Interviewer: The target is a DUF952 domain-containing protein from Balneolaceae: MQEDLIFHAVSRRKWTRLNKNGQFTPEDFEEEGKIQCAVPDKLQEYLNTHFKDRKNLILLVIDVSRLATNIRKSKENGYIYLKDPINIDAILDKIRIDSNEKGEFDLSVKSFT

The starting nanobody, numbered sequentially like the target, is: QVQLVESGGGLVQAGGSLTLSCVASGRTFRILEVGWFRQAPGKEREFVAAISALRGTTNYADSVKGRFTISRDDAKNTVYLQMNSLKPEETAVYYCAAIKLSFGHRGRPPPDYWGQGTQVTVSS

This is the structural model for those sequences.
Amino acid sequence: MQEDLIFHAVSRRKWTRLNKNGQFTPEDFEEEGKIQCAVPDKLQEYLNTHFKDRKNLILLVIDVSRLATNIRKSKENGYIYLKDPINIDAILDKIRIDSNEKGEFDLSVKSFT
Amino acid sequence: QVQLVESGGGLVQAGGSLTLSCVASGRTFRILEVGWFRQAPGKEREFVAAISALRGTTNYADSVKGRFTISRDDAKNTVYLQMNSLKPEETAVYYCAAIKLSFGHRGRPPPDYWGQGTQVTVSS
């Protein structure tokens, strides 16, 4: 599997506070020593496992080819993690996301219809 | 900024087939839901088909179900519309449109991006 894009979710408030000096450092990075990210195939599982019922999130769309650090794969759950802060110029987009009425994230196609 | 360019339109006889392509610029194609709309002369633009970001889930207008197939190739930043058993009333300009990745159903937002369109003419 080739990881061209990876994803990281964060609250809007934490993004604003922790985006400094060309880098983004999630709060849990200091405790865990790593930043958890999702590959496309794991994105819905990642959001529903860690962000159920959450609203006012920003989904960071990260270009792996622009990262200043190497991606690593977790043996336990197959998620991707980073061992350094995310350089801002690797972030291609920031998408506002909310859980639905069931507190879940659903990637259904029905946006146009 | 995403640009969409359609191709593959042309003249085809009724009952014939045609494949349309929509190529997206940029590095974020994989987060786009992409759809096809069409507009016949003197009519409003109508939905034809769409394919979701990431998972590739499809949706079709009732009038084209079973005859049209939408697909995507993320390596080529391209969405295809295979049109079979074409009817003269399907003569129209076909537009590619896209919207960024979304979660849940909050209504039907307008597309973020539109192509310039490609003409399909189905003769009797």
């Amino acid at each position: 599997m080739q990881e061209d894009l990876i994803f990281h979710a964060v609250s809007r408030r934490k993004w604003t506070r922790l985006n400094k000096n060309g880098q983004f450092t999630p709060e849990d990075f200091e405790e865990e020593g790593k930043i958890q990210c999702a590959v496309p195939d794991k994105l819905q599982e990642y959001l529903n496992t860690h962000f159920k019922d959450r609203k006012n999130l920003i989904l960071l769309v990260i270009d792996v080819s622009r990262l200043a650090t190497n991606i690593r794969k977790s043996k336990e759950n197959g998620y991707i993690y980073l061992k350094d802060p995310i350089n801002i110029d690797a972030i291609l987009d920031k998408i506002r996301i909310d859980s639905n009425e069931k507190g879940e994230f659903d990637l259904s196609v029905k946006s146009f219809t | 900024q995403v640009q969409l360019v359609e191709s593959g339109g042309g003249l085809v006889q009724a009952g014939g087939s045609l494949t349309l392509s929509c190529v997206a610029s940029g590095r974020t194609f994989r987060i786009l839901e992409v759809g096809w709309f069409r507009q016949a002369p003197g009519k409003e633009r109508e939905f034809v088909a769409a394919i979701s970001a990431l998972r590739g889930t499809t949706n079709y207008a009732d009038s084209v179900k079973g005859r049209f197939t939408i697909s995507r190739d993320d390596a080529k930043n391209t969405v295809y519309l295979q049109m079979n058993s074409l009817k003269p009333e399907e003569t129209a300009v076909y537009y590619c449109a896209a919207i960024k990745l979304s979660f849940g159903h909050r209504g039907r937002p307008p597309p973020d991006y539109w192509g310039q369109g490609t003409q399909v003419t189905v003769s009797s």

Designer: All structures and binding outcomes here are computed, not measured.

Interviewer: In the first round, does p.His105Tyr + p.Arg106Asn + p.Pro109Asn enhance predicted affinity over the starting design?

Designer: No, it is comparable, so the start remains the parent. In CDR3, Tyr105 only grazes the target, as histidine did. Position 106 loses its salt bridge to target Glu101, while Asn109 gains a backbone hydrogen bond with target Ser111. Loss and gain may cancel.

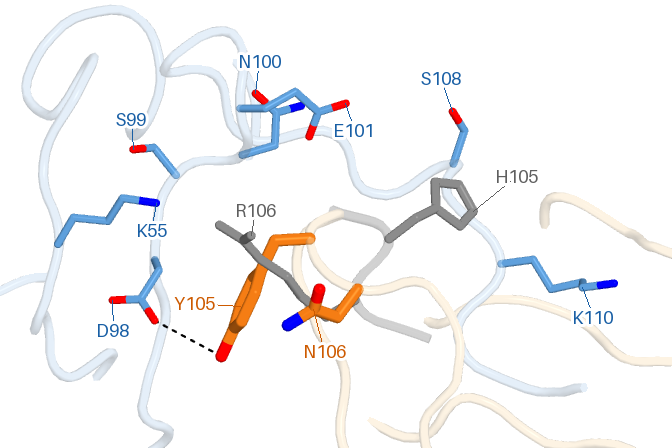
Changes p.Arg106Asn and p.His105Tyr near target Asp98, Asn100 and Glu101, with old side chains gray, new ones orange and target residues blue. Throughout, dashed lines are the polar contacts of just the one model drawn; a bond that most other predictions lack is treated as absent in the text.

Interviewer: What does p.Ala97Ser do to predicted affinity?

Designer: It holds steady, and the parent stays. Either small side chain at the base of CDR3 just brushes target Phe112, so the added hydroxyl seems to offer little.

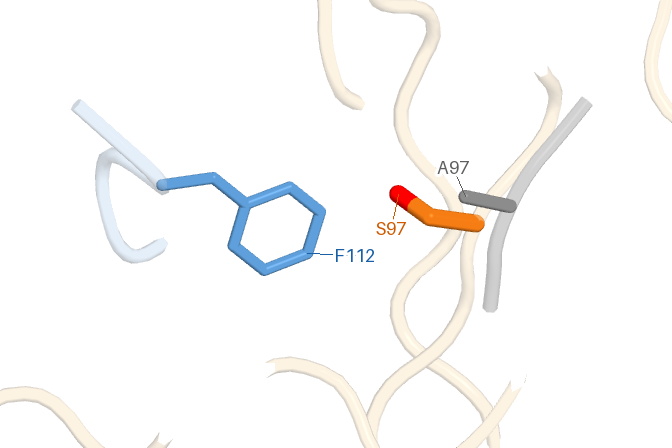
Change p.Ala97Ser beside target Phe112.

Interviewer: Would you expect p.Ser52Asp to bind less well than the parent?

Designer: No, comparable binding is expected, and we keep serine. Both residues at this CDR2 position rest against target Val109, whose hydrocarbon side chain offers the new charge no partner.

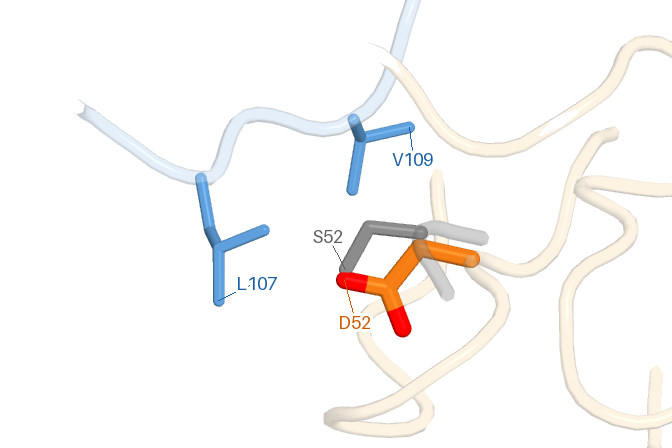
Change p.Ser52Asp near target Leu107 and Val109.

Interviewer: Does p.Thr58Leu + p.Ser102Lys + p.Arg108Ser enhance predicted affinity?

Designer: No, it is similar, and none carries forward. Leu58 in CDR2 has no lasting target contact, and Lys102 in CDR3 remains peripheral. Position 108 gives up arginine's contact with target Phe112, but serine hydrogen-bonds to the backbone of target Thr113, possibly an even trade.

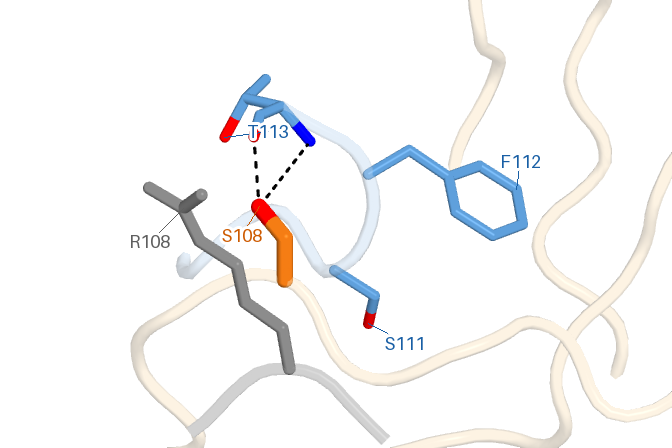
Change p.Arg108Ser beside target Ser111, Phe112 and Thr113.

Interviewer: How does predicted affinity respond to p.Asn59Lys?

Designer: It stays level, so the parent stands. This CDR2 residue leaves target Val109, and the longer lysine reaches target Thr113 with a hydrogen bond. Such a bond competes with water, which may limit its value.

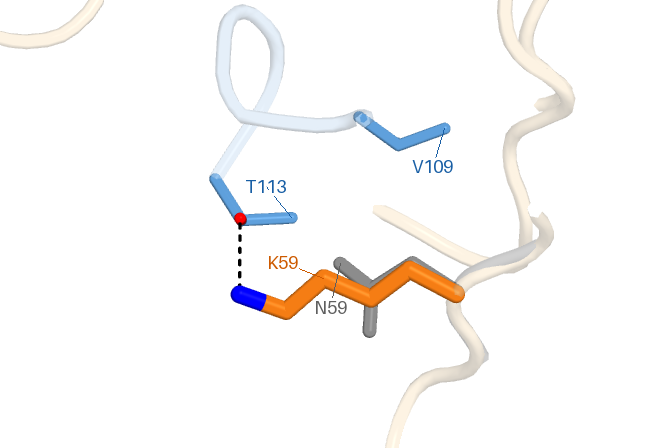
Change p.Asn59Lys near target Val109 and Thr113.

Interviewer: Is weaker binding predicted for p.Arg30Tyr?

Designer: Yes, weaker binding is predicted, so the change is dropped. In CDR1, arginine lies against target Pro40, whereas tyrosine meets target Leu5. Nearby, binder Ile31 loses target Phe7, and binder Arg27 loses its hydrogen bond to target Ser65. The bulky ring may unsettle the loop.

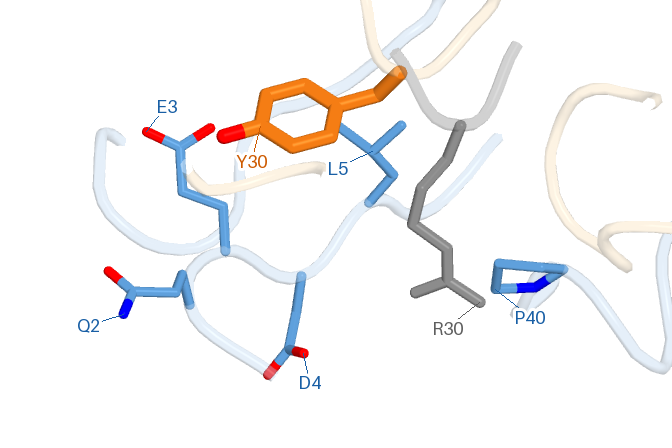
Change p.Arg30Tyr near target Leu5 and Pro40.

Interviewer: Is p.Glu33Ile predicted to bind more tightly?

Designer: No, about equally, and glutamate stays. This CDR1 position keeps target Phe112 but loses target Val109, while binder Gly104 gains a backbone hydrogen bond with target Asp98. Making the side chain hydrophobic brings no apparent advantage.

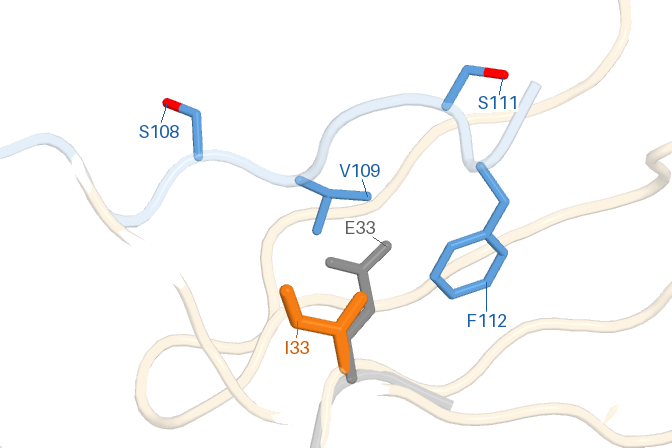
Change p.Glu33Ile beside target Val109 and Phe112.

Interviewer: Describe the effect of p.Thr57Trp on predicted affinity.

Designer: It is essentially unchanged, as is the parent. Threonine in CDR2 sits against target Val109, but tryptophan merely skims that residue and target Ser108. The large ring apparently finds no pocket to fill.

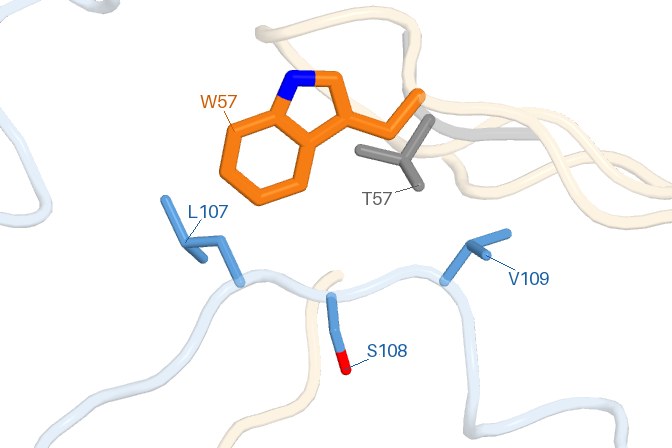
Change p.Thr57Trp near target Ser108 and Val109.

Interviewer: Should we expect p.Pro111Ala to weaken binding?

Designer: No, similar binding is expected, and proline stays. Alanine loosens this CDR3 position's contact with target Phe112, but binder Glu33 gains a hydrogen bond to the backbone of target Ser111, which may compensate.

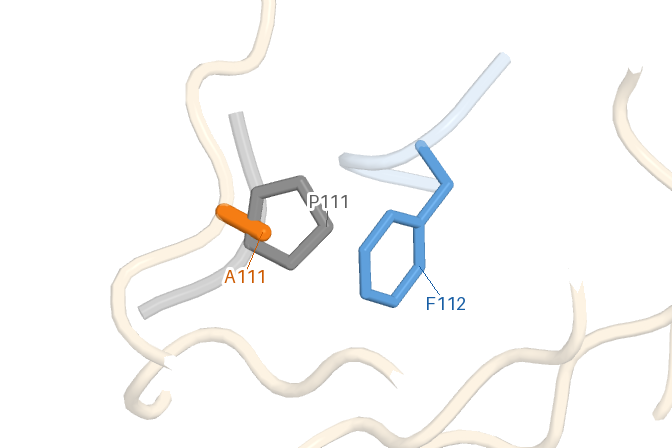
Change p.Pro111Ala beside target Phe112.

Interviewer: Does p.Arg30Ile enhance predicted affinity?

Designer: Yes, it is enhanced, and this becomes the parent. Position 30 moves from target Pro40 to target Leu5, and binder Leu101 switches from target Leu107 to Ile95. Tyrosine reached Leu5 too, so that contact alone is no explanation. I infer that a compact, branched hydrophobic side chain fits here better than a ring or a long, charged one.

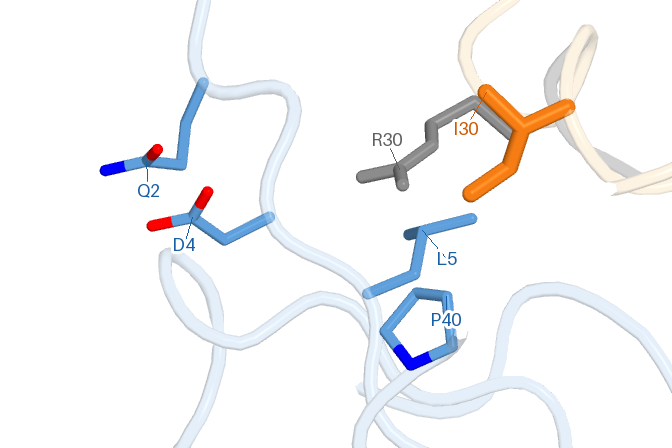
Change p.Arg30Ile near target Leu5 and Pro40.

Interviewer: What happens to predicted affinity with p.Arg108Pro?

Designer: It holds steady, so the Ile30 parent stays. This CDR3 residue exchanges contact with target Thr113 for Phe112. With serine also tolerated in an earlier combination, the position seems not to need a positive charge.

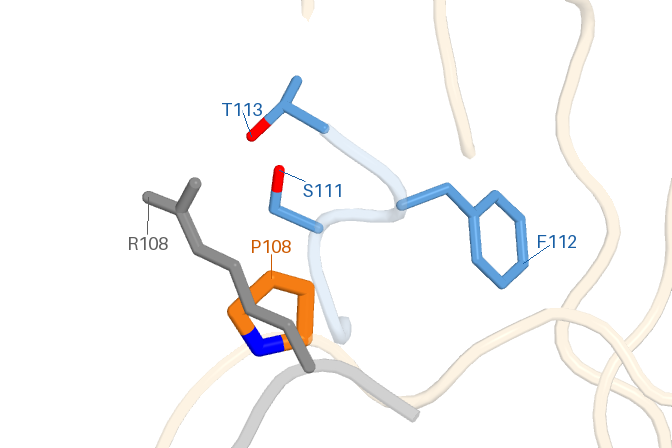
Change p.Arg108Pro beside target Phe112 and Thr113.

Interviewer: Is weaker binding predicted for p.Leu32Tyr + p.Arg55Asp + p.Gly104Lys?

Designer: No, better binding is predicted, and all three enter the parent. In CDR3, glycine only grazed target Asp106, whereas Lys104 reaches target Asn100 and forms a salt bridge with target Asp98, despite the like charge of target Lys55 nearby. Tyr32 in CDR1 newly brushes target Asp93, and Asp55 in CDR2 keeps arginine's contact with target Leu107. The salt bridge is a plausible contributor, but no variant separates these changes.

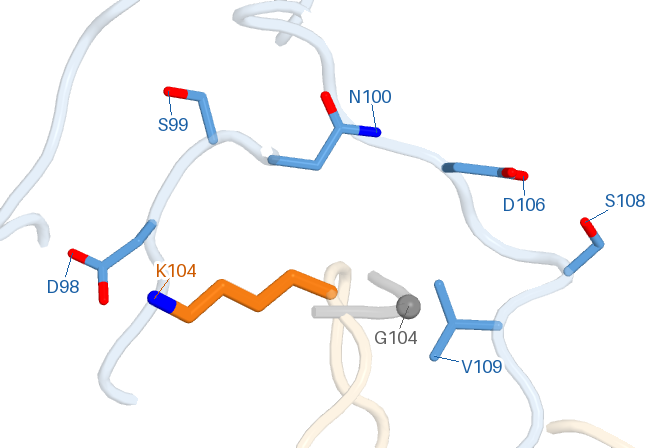
Change p.Gly104Lys near target Asp98, Asn100 and Asp106.

Interviewer: Does the reversion p.Ile30Arg enhance predicted affinity over this parent?

Designer: No, it is greatly diminished, so isoleucine stays. Arg30 still touches target Leu5 and gains a salt bridge to target Asp4, but the nanobody shifts. Binder Arg27 loses its salt bridge to target Asp63, and binder Ile31 leaves target Phe7 and Val61. The new charge pair apparently cannot repay the disruption of CDR1.

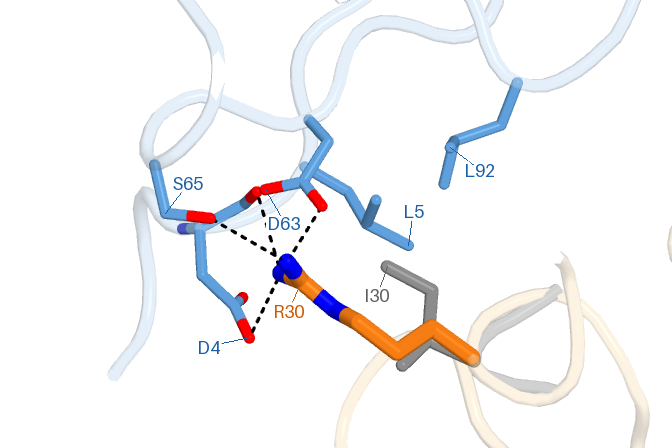
Change p.Ile30Arg near target Asp4, Leu5 and Asp63, with the old binder laid onto the new pose.

Interviewer: How does p.Pro109Val affect predicted affinity?

Designer: It rises, and valine joins the parent. Proline only skims target Ser111, while the binder's Val109 makes a backbone-to-backbone hydrogen bond with it. Unlike proline, valine has an amide hydrogen to donate. Asparagine made such a bond without a net gain, though alongside other changes, so the bond may help, as may valine's preference for an extended backbone.

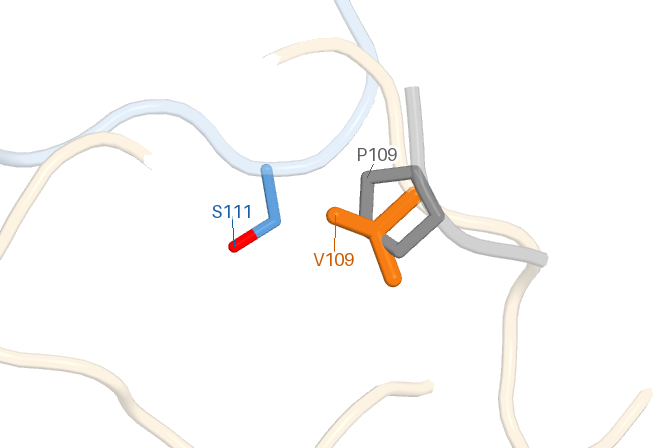
Change p.Pro109Val beside target Ser111.

Interviewer: Would you expect p.Arg106Leu to bind less well?

Designer: Yes, far weaker binding is predicted, and the change is discarded. In this parent, Arg106 of CDR3 hydrogen-bonds to target Ser111. Leucine's side chain cannot, and only grazes target Phe112. Binder Glu33 also loses its bond to that serine's backbone. Asparagine was tolerated in an earlier combination, so the cost may reflect lost polarity, or a network specific to this parent.

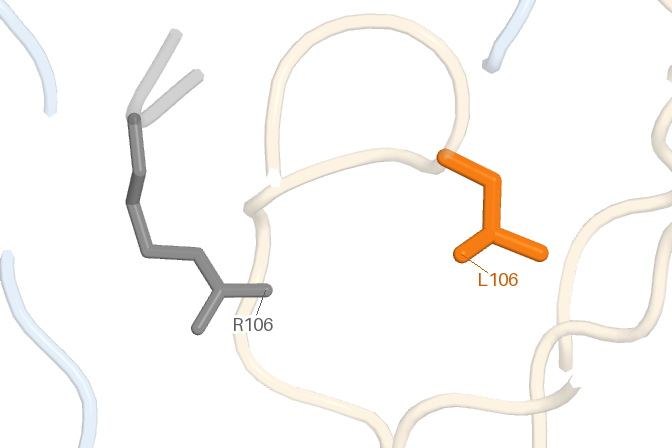
Change p.Arg106Leu, with the old binder laid onto the new pose and no target residue close enough to draw.

Interviewer: Is predicted affinity enhanced by p.Pro111Arg?

Designer: No, it is sharply diminished, and the parent stays. Proline rests against target Phe112, whereas arginine finds no stable target contact, and binder Ala50 loses Phe112 too. Since alanine was tolerated in the starting design, arginine's size or charge is the likelier problem than the absence of proline.

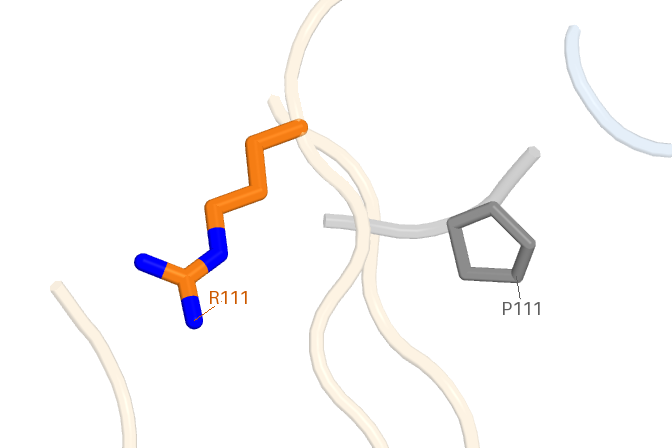
Change p.Pro111Arg, with the old binder laid onto the new pose and no target residue near enough to show.

Interviewer: Which design is best overall?

Designer: The one carrying p.Arg30Ile + p.Leu32Tyr + p.Arg55Asp + p.Gly104Lys + p.Pro109Val. It is predicted to bind far better than the start, with a confidently modelled interface.

Its sequence is: QVQLVESGGGLVQAGGSLTLSCVASGRTFIIYEVGWFRQAPGKEREFVAAISALDGTTNYADSVKGRFTISRDDAKNTVYLQMNSLKPEETAVYYCAAIKLSFKHRGRVPPDYWGQGTQVTVSS

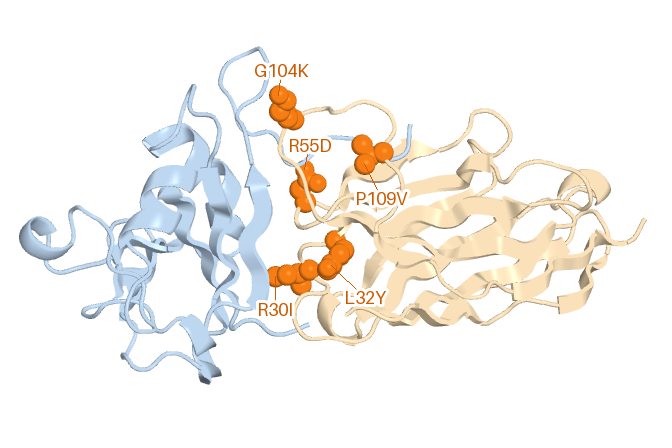
The whole final complex, with the target pale blue, the binder pale orange and side chains that differ from the start as orange spheres.

Interviewer: What does this target want from a binder?

Designer: The predictions favor compact hydrophobic side chains in CDR1, with Ile30 against target Leu5 and Pro40, and Ile31 against target Phe7, Val61 and Ile95. Binder Arg27 and Lys100 supply positive charges for target Asp63 and Asp93. The aromatic ring of binder Phe103 sits among target Leu43, Leu47, Ile97, Phe105 and Leu107, while binder Phe37, Phe47, Ala50, Ile99 and Pro111 surround target Phe112. Of these positions, only 30 and 111 are tested directly.

Around target Ser111, the predictions favor hydrogen bonding, from the side chains of binder Glu33 and Arg106 and the backbone of binder Val109. Binder Lys104, lying against target Asp98 and Asn100, is supported only together with Tyr32 and Asp55. The changes tried at binder positions 52, 57, 59, 97 and 108 make little difference. The predictions disfavor tyrosine or arginine at binder position 30, leucine at 106 and arginine at 111.